# Reshaping a minibinder against an SGNH hydrolase

The target is an SGNH hydrolase-type esterase domain-containing protein from Burkholderiales: MPMLALARILLAPLLLWQGRQVRRQVPKLPEASGARLGLIGSDHAGHAVPRLRLLIVGDSSGAGVGAATQDEALAGQLARTLARRLQAPVAWQLVAQTGWTTPEATAALRALAAQGRLPPADVMVTALGVNDTIAGTSPARWMRQMSALEACARDLAGVQLSVVSAVPPMARFPALPQPLRRVLGASSQRLDRALQRWAADSGARLHVEMPVAVRRESPQALMAADGFHPGPALYRVWAEALATQIVADWPSSPVLPGAQPPLAGAAGGAGTATGSGLGRPSRSIAT

The starting design is a minibinder of 83 residues: MSERERLREIFEKYLDEEAWEIFKYYLHLRKDVDDPEERAIYRFELKRDLSELGYDVSEFINSGESGKLSEEERKLLRKYIGD

Folding the sequences together gives this model.
Amino acid sequence: MPMLALARILLAPLLLWQGRQVRRQVPKLPEASGARLGLIGSDHAGHAVPRLRLLIVGDSSGAGVGAATQDEALAGQLARTLARRLQAPVAWQLVAQTGWTTPEATAALRALAAQGRLPPADVMVTALGVNDTIAGTSPARWMRQMSALEACARDLAGVQLSVVSAVPPMARFPALPQPLRRVLGASSQRLDRALQRWAADSGARLHVEMPVAVRRESPQALMAADGFHPGPALYRVWAEALATQIVADWPSSPVLPGAQPPLAGAAGGAGTATGSGLGRPSRSIAT
Amino acid sequence: MSERERLREIFEKYLDEEAWEIFKYYLHLRKDVDDPEERAIYRFELKRDLSELGYDVSEFINSGESGKLSEEERKLLRKYIGD
Repeated sequence: MPMLALARILLAPLLLWQGRQVRRQVPKLPEASGARLGLIGSDHAGHAVPRLRLLIVGDSSGAGVGAATQDEALAGQLARTLARRLQAPVAWQLVAQTGWTTPEATAALRALAAQGRLPPADVMVTALGVNDTIAGTSPARWMRQMSALEACARDLAGVQLSVVSAVPPMARFPALPQPLRRVLGASSQRLDRALQRWAADSGARLHVEMPVAVRRESPQALMAADGFHPGPALYRVWAEALATQIVADWPSSPVLPGAQPPLAGAAGGAGTATGSGLGRPSRSIAT
Repeated sequence: MSERERLREIFEKYLDEEAWEIFKYYLHLRKDVDDPEERAIYRFELKRDLSELGYDVSEFINSGESGKLSEEERKLLRKYIGD
């Protein structure tokens, strides 16, 4: 019997009790407030064609638990950082909810698409894996589920690049007592290794880790008050790491829907032909 | 015919495409793992995942009266799934 499987069996009553105590004792912080869809870096006229269209898919961290507003959370900081670095407008949409596993996130994308509420996107950013770890999803099954999410984003929104955040090291979560922290830490590391292998299998995938210096910081300096979710400083560093990788890889993407490489022989630019569908009705400069 | 192609045919014939996809990722993940305890974790998880799809692979492989698998097919599956 493997050590991790043996530990889960022998310690199961204690691990279940600790899991219940964590849920009871950790403050339940709200998801960040604010818009979950927008256009950043548009000109004053408010009808700028986005240079890049982001789809951000996640769980509670994707939804910004630990920050007061989406501006301070992953989605807002990433969209703003990209608009600044590209010197151009960035459209973004956040699809995230506390507690989601990867299949639940995939089902949410399908539901939005069926309602006509999933606009085209160029890049999907994911922040998933913690709840899949807690659910006990095997690495092999999770790779299949990540592939289904990728296919869903590609087929329904036209996503050409999936940028997957590393599964956070749950061994470093202050909210988790021992031995639960060690067990979930080992499990999250196994899922992240599989995610890294999964991303390496395709040029349409990037796996993004935190910088080494951040991974060595005190968890208390980076986590929210609940000892489980990122604080605003960690969201900022996380968004910068993602933006660095996206900017490095994005100019080498062959064709993005609504971006500015028109097809050979096409009448008008692709953005003009579908431009009404690309633009947001938002007048974001009013904020 | 490669072992991977033979395994794919077995899964498609006697199980389903979802089971094959899970098994394919299991093979991919374990190929660089030499630690016997870590390999055992992968086998346990594979059997659990296939059981959740409705397949008791241990019974399927080890039953001499199944009638569904040839001895050659059983030997091949035992190489990857056997205890």

The site on the target combines a loop (G136 to S138), the helix that follows it (P139 to R144), a second helical stretch (R190 to D201) and residues near the N-terminus. Target residues P139, A140, M143 and A194 form a nonpolar patch among several arginines, and the binder faces this surface with its helices 2 and 3. Every structure and every verdict on binding here is computed, not measured.

## E37K

What does reversing a charge on binder helix 3 do? E37K is predicted to stabilize the complex, and this mutant becomes the best design so far. The glutamate only grazes target P2 and M3, and the lysine only grazes M3. Next door, binder E38 loses its salt bridge to target R193. These contacts do not explain the gain.

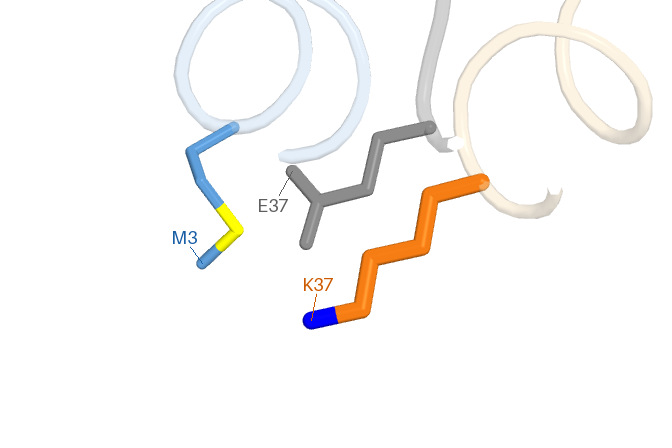
E37K beside target M3, with the old side chain in gray, the new one in orange and the target's residues in blue. Here and below, any dashes link polar atoms that lie close in one sampled model; the description keeps to bonds found in a majority of the models.

## D32E

Can binder position 32 take a longer acid? With D32E, the modelled interaction gets much weaker. In the best design so far, this helix 2 aspartate just brushes target R197, while the mutant cannot be placed reliably on the target. Glutamate keeps the charge and adds only a methylene, so the size of the loss has no clear explanation.

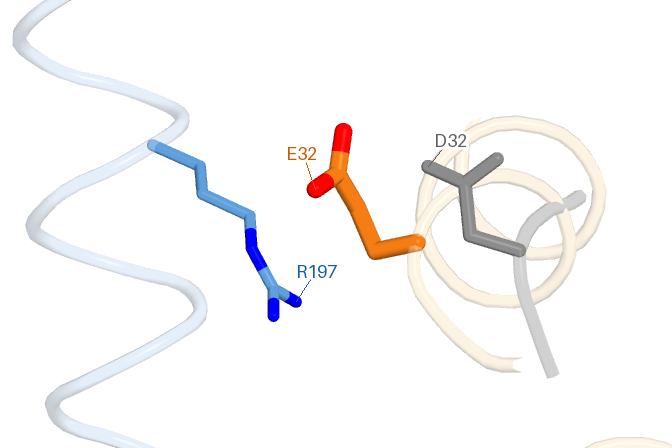
D32E with target R197.

## K37Q+R48Q

What if two basic residues on helix 3 become glutamines? K37Q+R48Q is predicted to bind far more weakly. Position 37 trades a faint contact with target M3 for one with L4, and position 48 loses its hydrogen bond to the backbone of target G136. Binder Y25 and D49 also stop resting against target W198 and R141, respectively.

Binder E38 regains its salt bridge and H28 settles against target D201, but that does not make up the difference. The lost backbone bond is a plausible cause, though neither replacement is isolated.

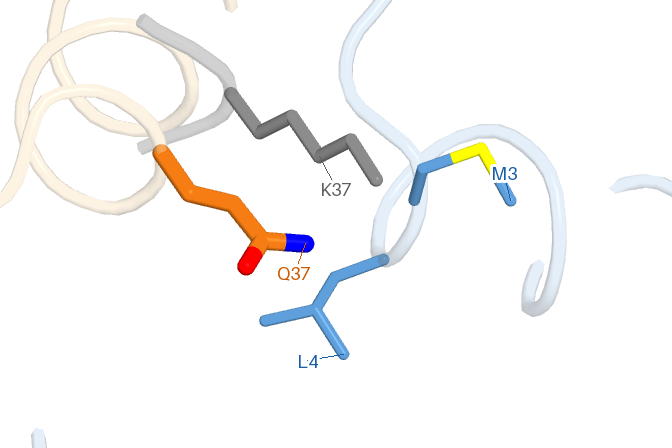
K37Q with target M3 and L4.

## R48Q+D49E

How does the glutamine at 48 fare beside a longer acid? R48Q+D49E is predicted to be severely damaging. Beforehand, binder R48 bonds to the target's G136 backbone, while D49 hydrogen-bonds to target S138 and lies against R141. Afterwards, no dependable binding arrangement emerges. Changing both neighbours may loosen the hold on the target loop, but their shares cannot be separated here.

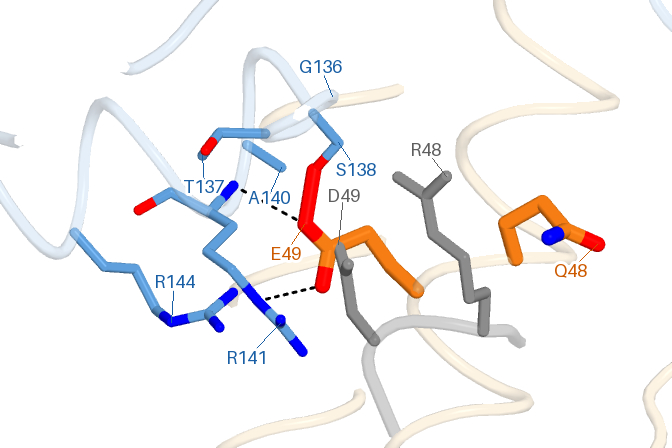
R48Q+D49E with target G136, T137, S138, A140, R141 and R144.

## F44Q

Can a polar amide stand in for an aromatic ring on helix 3? F44Q is predicted to destabilize the complex greatly. The phenylalanine sits against target I9, whereas the glutamine finds no lasting partner and the binder docks differently. The ring may help set the binder's orientation through that nonpolar contact.

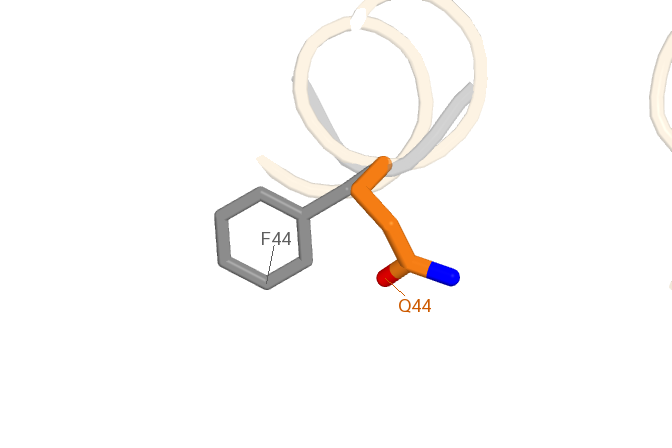
F44Q, with the old binder laid onto the new pose and no target residue near enough to draw.

## L29K

What happens when binder position 29 takes a positive charge? The L29K mutant is predicted to bind much more weakly. This helix 2 leucine nestles against target P139, A140, M143 and A194, and its backbone hydrogen-bonds to R197. With lysine, the binder's placement becomes uncertain. A charged group probably pays dearly for shedding water in such a nonpolar spot.

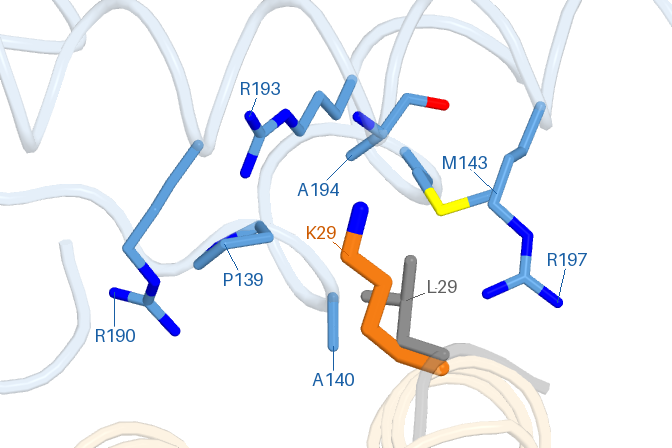
L29K laid onto the earlier design's pose, with target P139, A140, M143, R190, R193, A194 and R197.

## Y25N

What comes of shrinking a tyrosine on helix 2 to asparagine? With Y25N the modelled interaction gets stronger, and the replacement joins E37K in the best design so far. The tyrosine spreads over target A140, M143, R144 and W198 and hydrogen-bonds to S147. Asparagine keeps the contacts with A140 and M143 and makes a hydrogen bond to the A140 backbone.

Binder E18 meanwhile loses its salt bridge to target R144. One reading is that a short side chain bonded to the relatively rigid main chain suits this spot better than a bulky ring with wider reach.

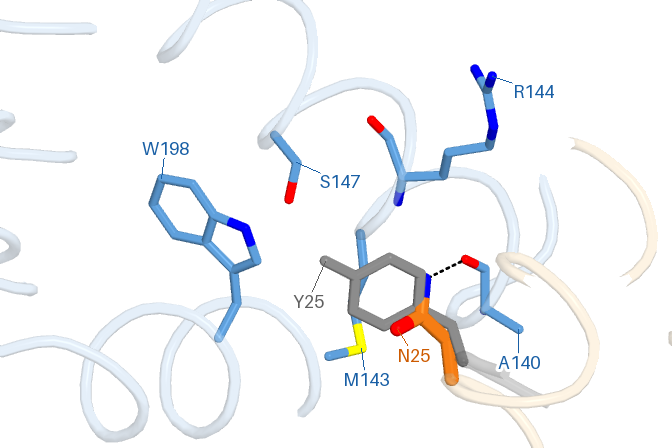
Y25N with target A140, M143, R144, S147 and W198.

## K37I

How does a branched, nonpolar side chain do at binder position 37? K37I is predicted to be highly damaging. The lysine now leans on target P2, and the isoleucine mutant has no convincing docked position. Isoleucine might seem a fair partner for proline, so that contact alone does not account for the result. A flexible, polar side chain may suit this edge better.

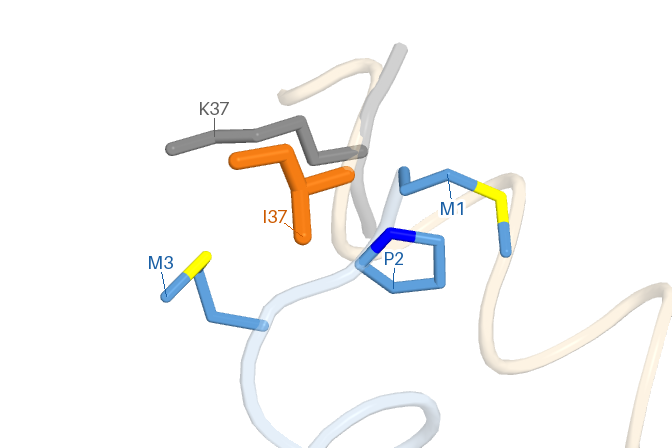
K37I laid onto the earlier design's pose, with target M1, P2 and M3.

## L29E

What about a negative charge at binder position 29? L29E is predicted to destabilize the complex severely. Leucine's fit against target P139, A140, M143 and A194 gives way to an unreliable arrangement, despite the arginines nearby. Since both charges fare badly, the likely requirement is a nonpolar side chain to cover the patch.

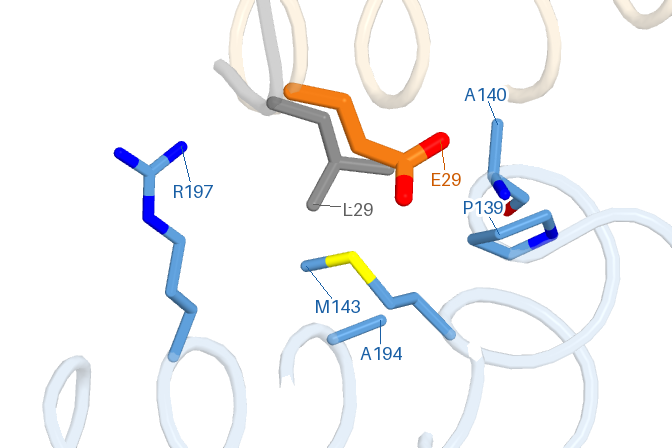
L29E laid onto the earlier design's pose, with target P139, A140, M143, A194 and R197.

## E18M

Can methionine take over from a glutamate on helix 2? E18M makes the modelled interaction far weaker. At this stage binder E18 lies against target R144 without a salt bridge, and the mutant cannot be docked with any certainty. The acid may still offer useful electrostatic attraction to this arginine-rich surface, which neutral methionine cannot supply.

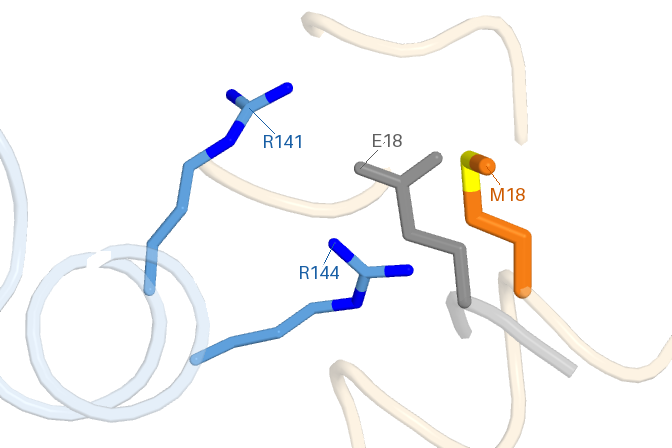
E18M laid onto the earlier design's pose, with target R141 and R144.

## H28M+Y42L

What follows when two binder rings become nonpolar chains? H28M+Y42L is predicted to bind more tightly, and both replacements are carried forward. On helix 2, H28 hydrogen-bonds to target D201 and, through its backbone, to R197. Methionine instead lies snugly against both residues. On helix 3, position 42 only skims target R190, as either tyrosine or leucine.

The visible change is at 28, where a flexible methionine may fit along the arginine's hydrocarbon stem. Neither replacement is tested alone, however, so the credit belongs to the pair.

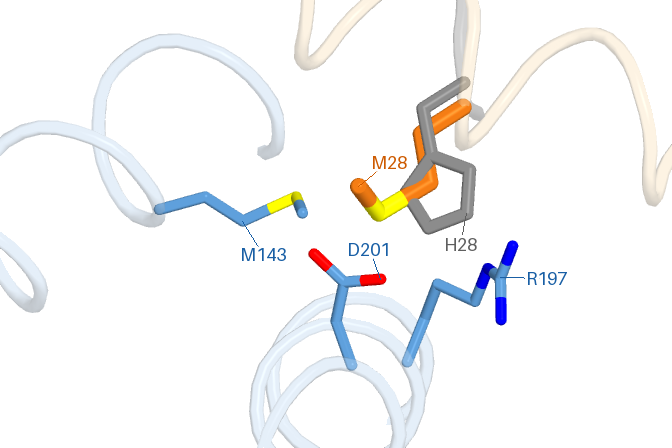
H28M with target M143, R197 and D201.

## D49E

What does lengthening the acid at binder position 49 do by itself? D49E is predicted to be very damaging. Aspartate hydrogen-bonds to target S138 and rests against R141. Glutamate keeps both interactions, adds close contact with S138 and forms a salt bridge to R141. The contacts therefore do not explain the loss, and a richer set of them is no guarantee of a better prediction.

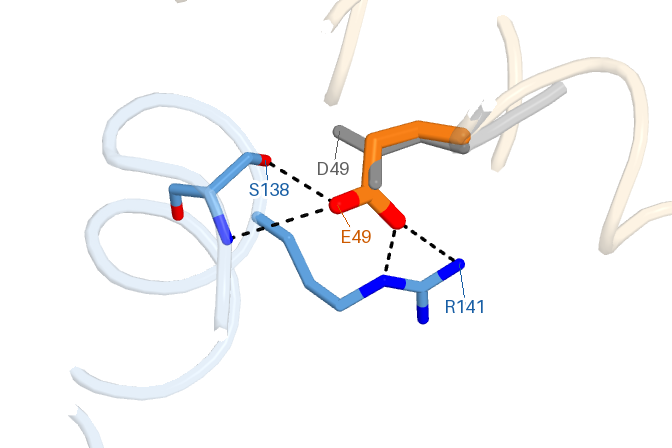
D49E with target S138 and R141.

## M28H+I41E

What if histidine returns to position 28 while position 41 becomes acidic? M28H+I41E is predicted to bind far more weakly. Binder M28 sits against target R197 and D201, and I41 against P2 and L4, but the mutant has no trustworthy placement. Histidine is compatible with docking in earlier designs, so suspicion falls on putting a charge against nonpolar P2 and L4, though this pair cannot prove it.

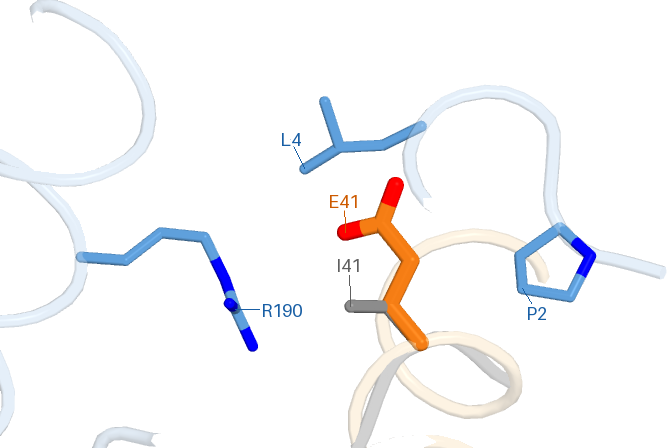
I41E laid onto the earlier design's pose, with target P2, L4 and R190.

## E45M

How does the complex respond to methionine at binder position 45? The modelled interaction gets much weaker with E45M. This helix 3 glutamate touches target S138 and forms a salt bridge with R190, linking two parts of the site. The mutant's binding geometry is unresolved, plausibly because methionine offers similar length but no charge to pair with the arginine.

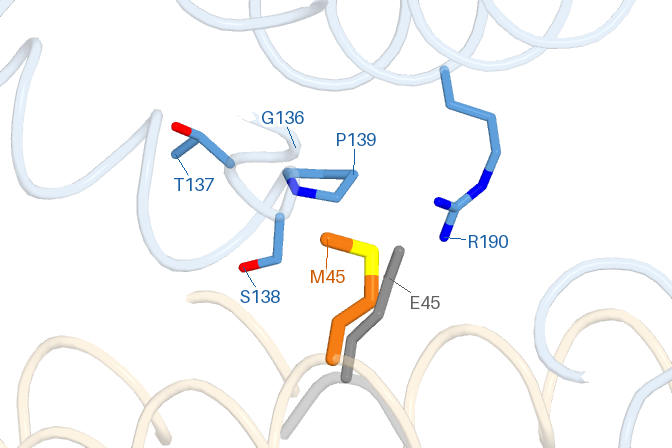
E45M laid onto the earlier design's pose, with target G136, T137, S138, P139 and R190.

## R30F+R48S

What is the effect of exchanging two binder arginines for phenylalanine and serine? R30F+R48S is predicted to destabilize the complex sharply. R30 has no persistent target partner, R48 bonds to the backbone of target G136, and the mutant cannot be positioned reliably. Serine is probably too short to make that bond. Every mutant lacking R48 fares badly, but each carries a second replacement that could contribute.

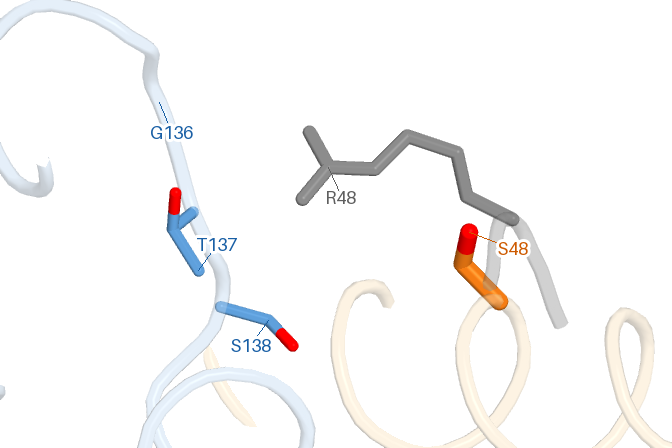
R48S with target G136, T137 and S138.

## Y26F

Does the hydroxyl of binder Y26 matter? Y26F is predicted to be tolerated, with essentially no change, and the best design so far keeps its tyrosine. Either ring makes only glancing contact with target A140, which suggests that the hydroxyl does little at the interface.

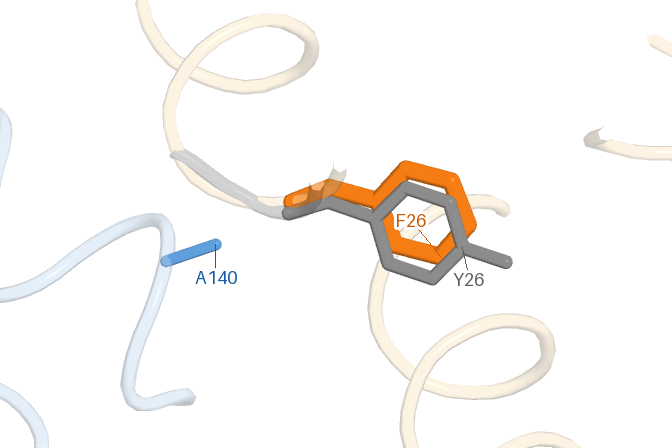
Y26F with target A140.

## D32E in a different background

How does the longer acid at 32 behave alongside N25, M28 and L42? This time D32E is predicted to leave binding about the same, and the aspartate stays. Binder D32 now forms a salt bridge with target R197, while glutamate holds no consistent contact, so that bridge appears dispensable here. The contrast with the earlier D32E mutant suggests that a replacement's effect depends on the rest of the design.

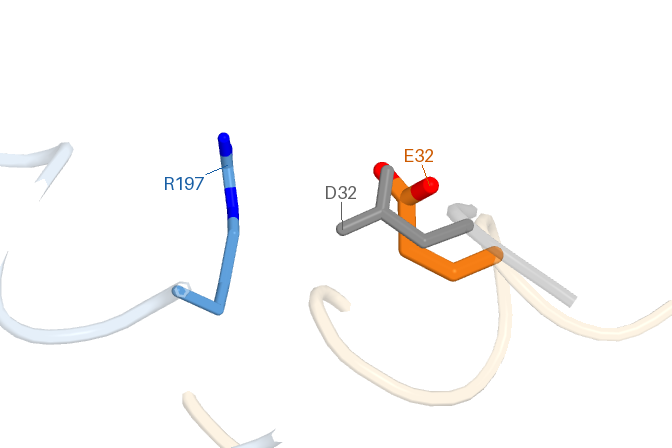
D32E with target R197.

## The resulting design

The best design overall carries Y25N+H28M+E37K+Y42L: MSERERLREIFEKYLDEEAWEIFKNYLMLRKDVDDPKERAILRFELKRDLSELGYDVSEFINSGESGKLSEEERKLLRKYIGD

It is predicted to bind far more tightly than the starting design, and its interface is modelled with confidence.

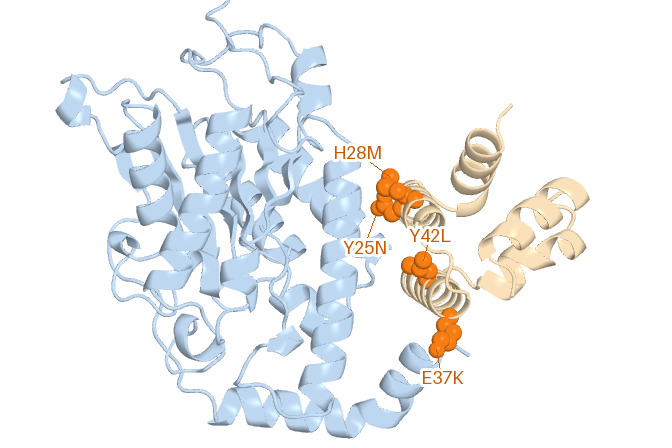
The whole final complex, with the target in pale blue, the binder in pale orange and the side chains that differ from the start as orange spheres.

## What this target wants from a binder

The predictions favor a nonpolar centre with acids around it. On binder helix 2, L29 covers the target patch of P139, A140, M143 and A194, and a compact asparagine at 25 bonds to the A140 backbone. Methionine at 28, favored together with leucine at 42, lies against target R197 and D201. On helix 3, the predictions support keeping I41 and F44 nonpolar, and prefer lysine to glutamate or isoleucine at 37.

Around that centre, binder acids meet target arginines: E18 with R144, E45 with R190, E52 with R141 and, less critically, D32 with R197. The target loop is held by a short aspartate at binder position 49, bonded to S138, and by binder R48, which reaches the G136 backbone. The case for R48 and I41 rests on paired replacements, and that for E52 on its contacts alone.

The predictions argue against placing a charge at 29, replacing the acids at 18 or 45 with methionine, swapping the ring at 44 for glutamine, or lengthening D49, even when the longer side chain appears to gain a salt bridge.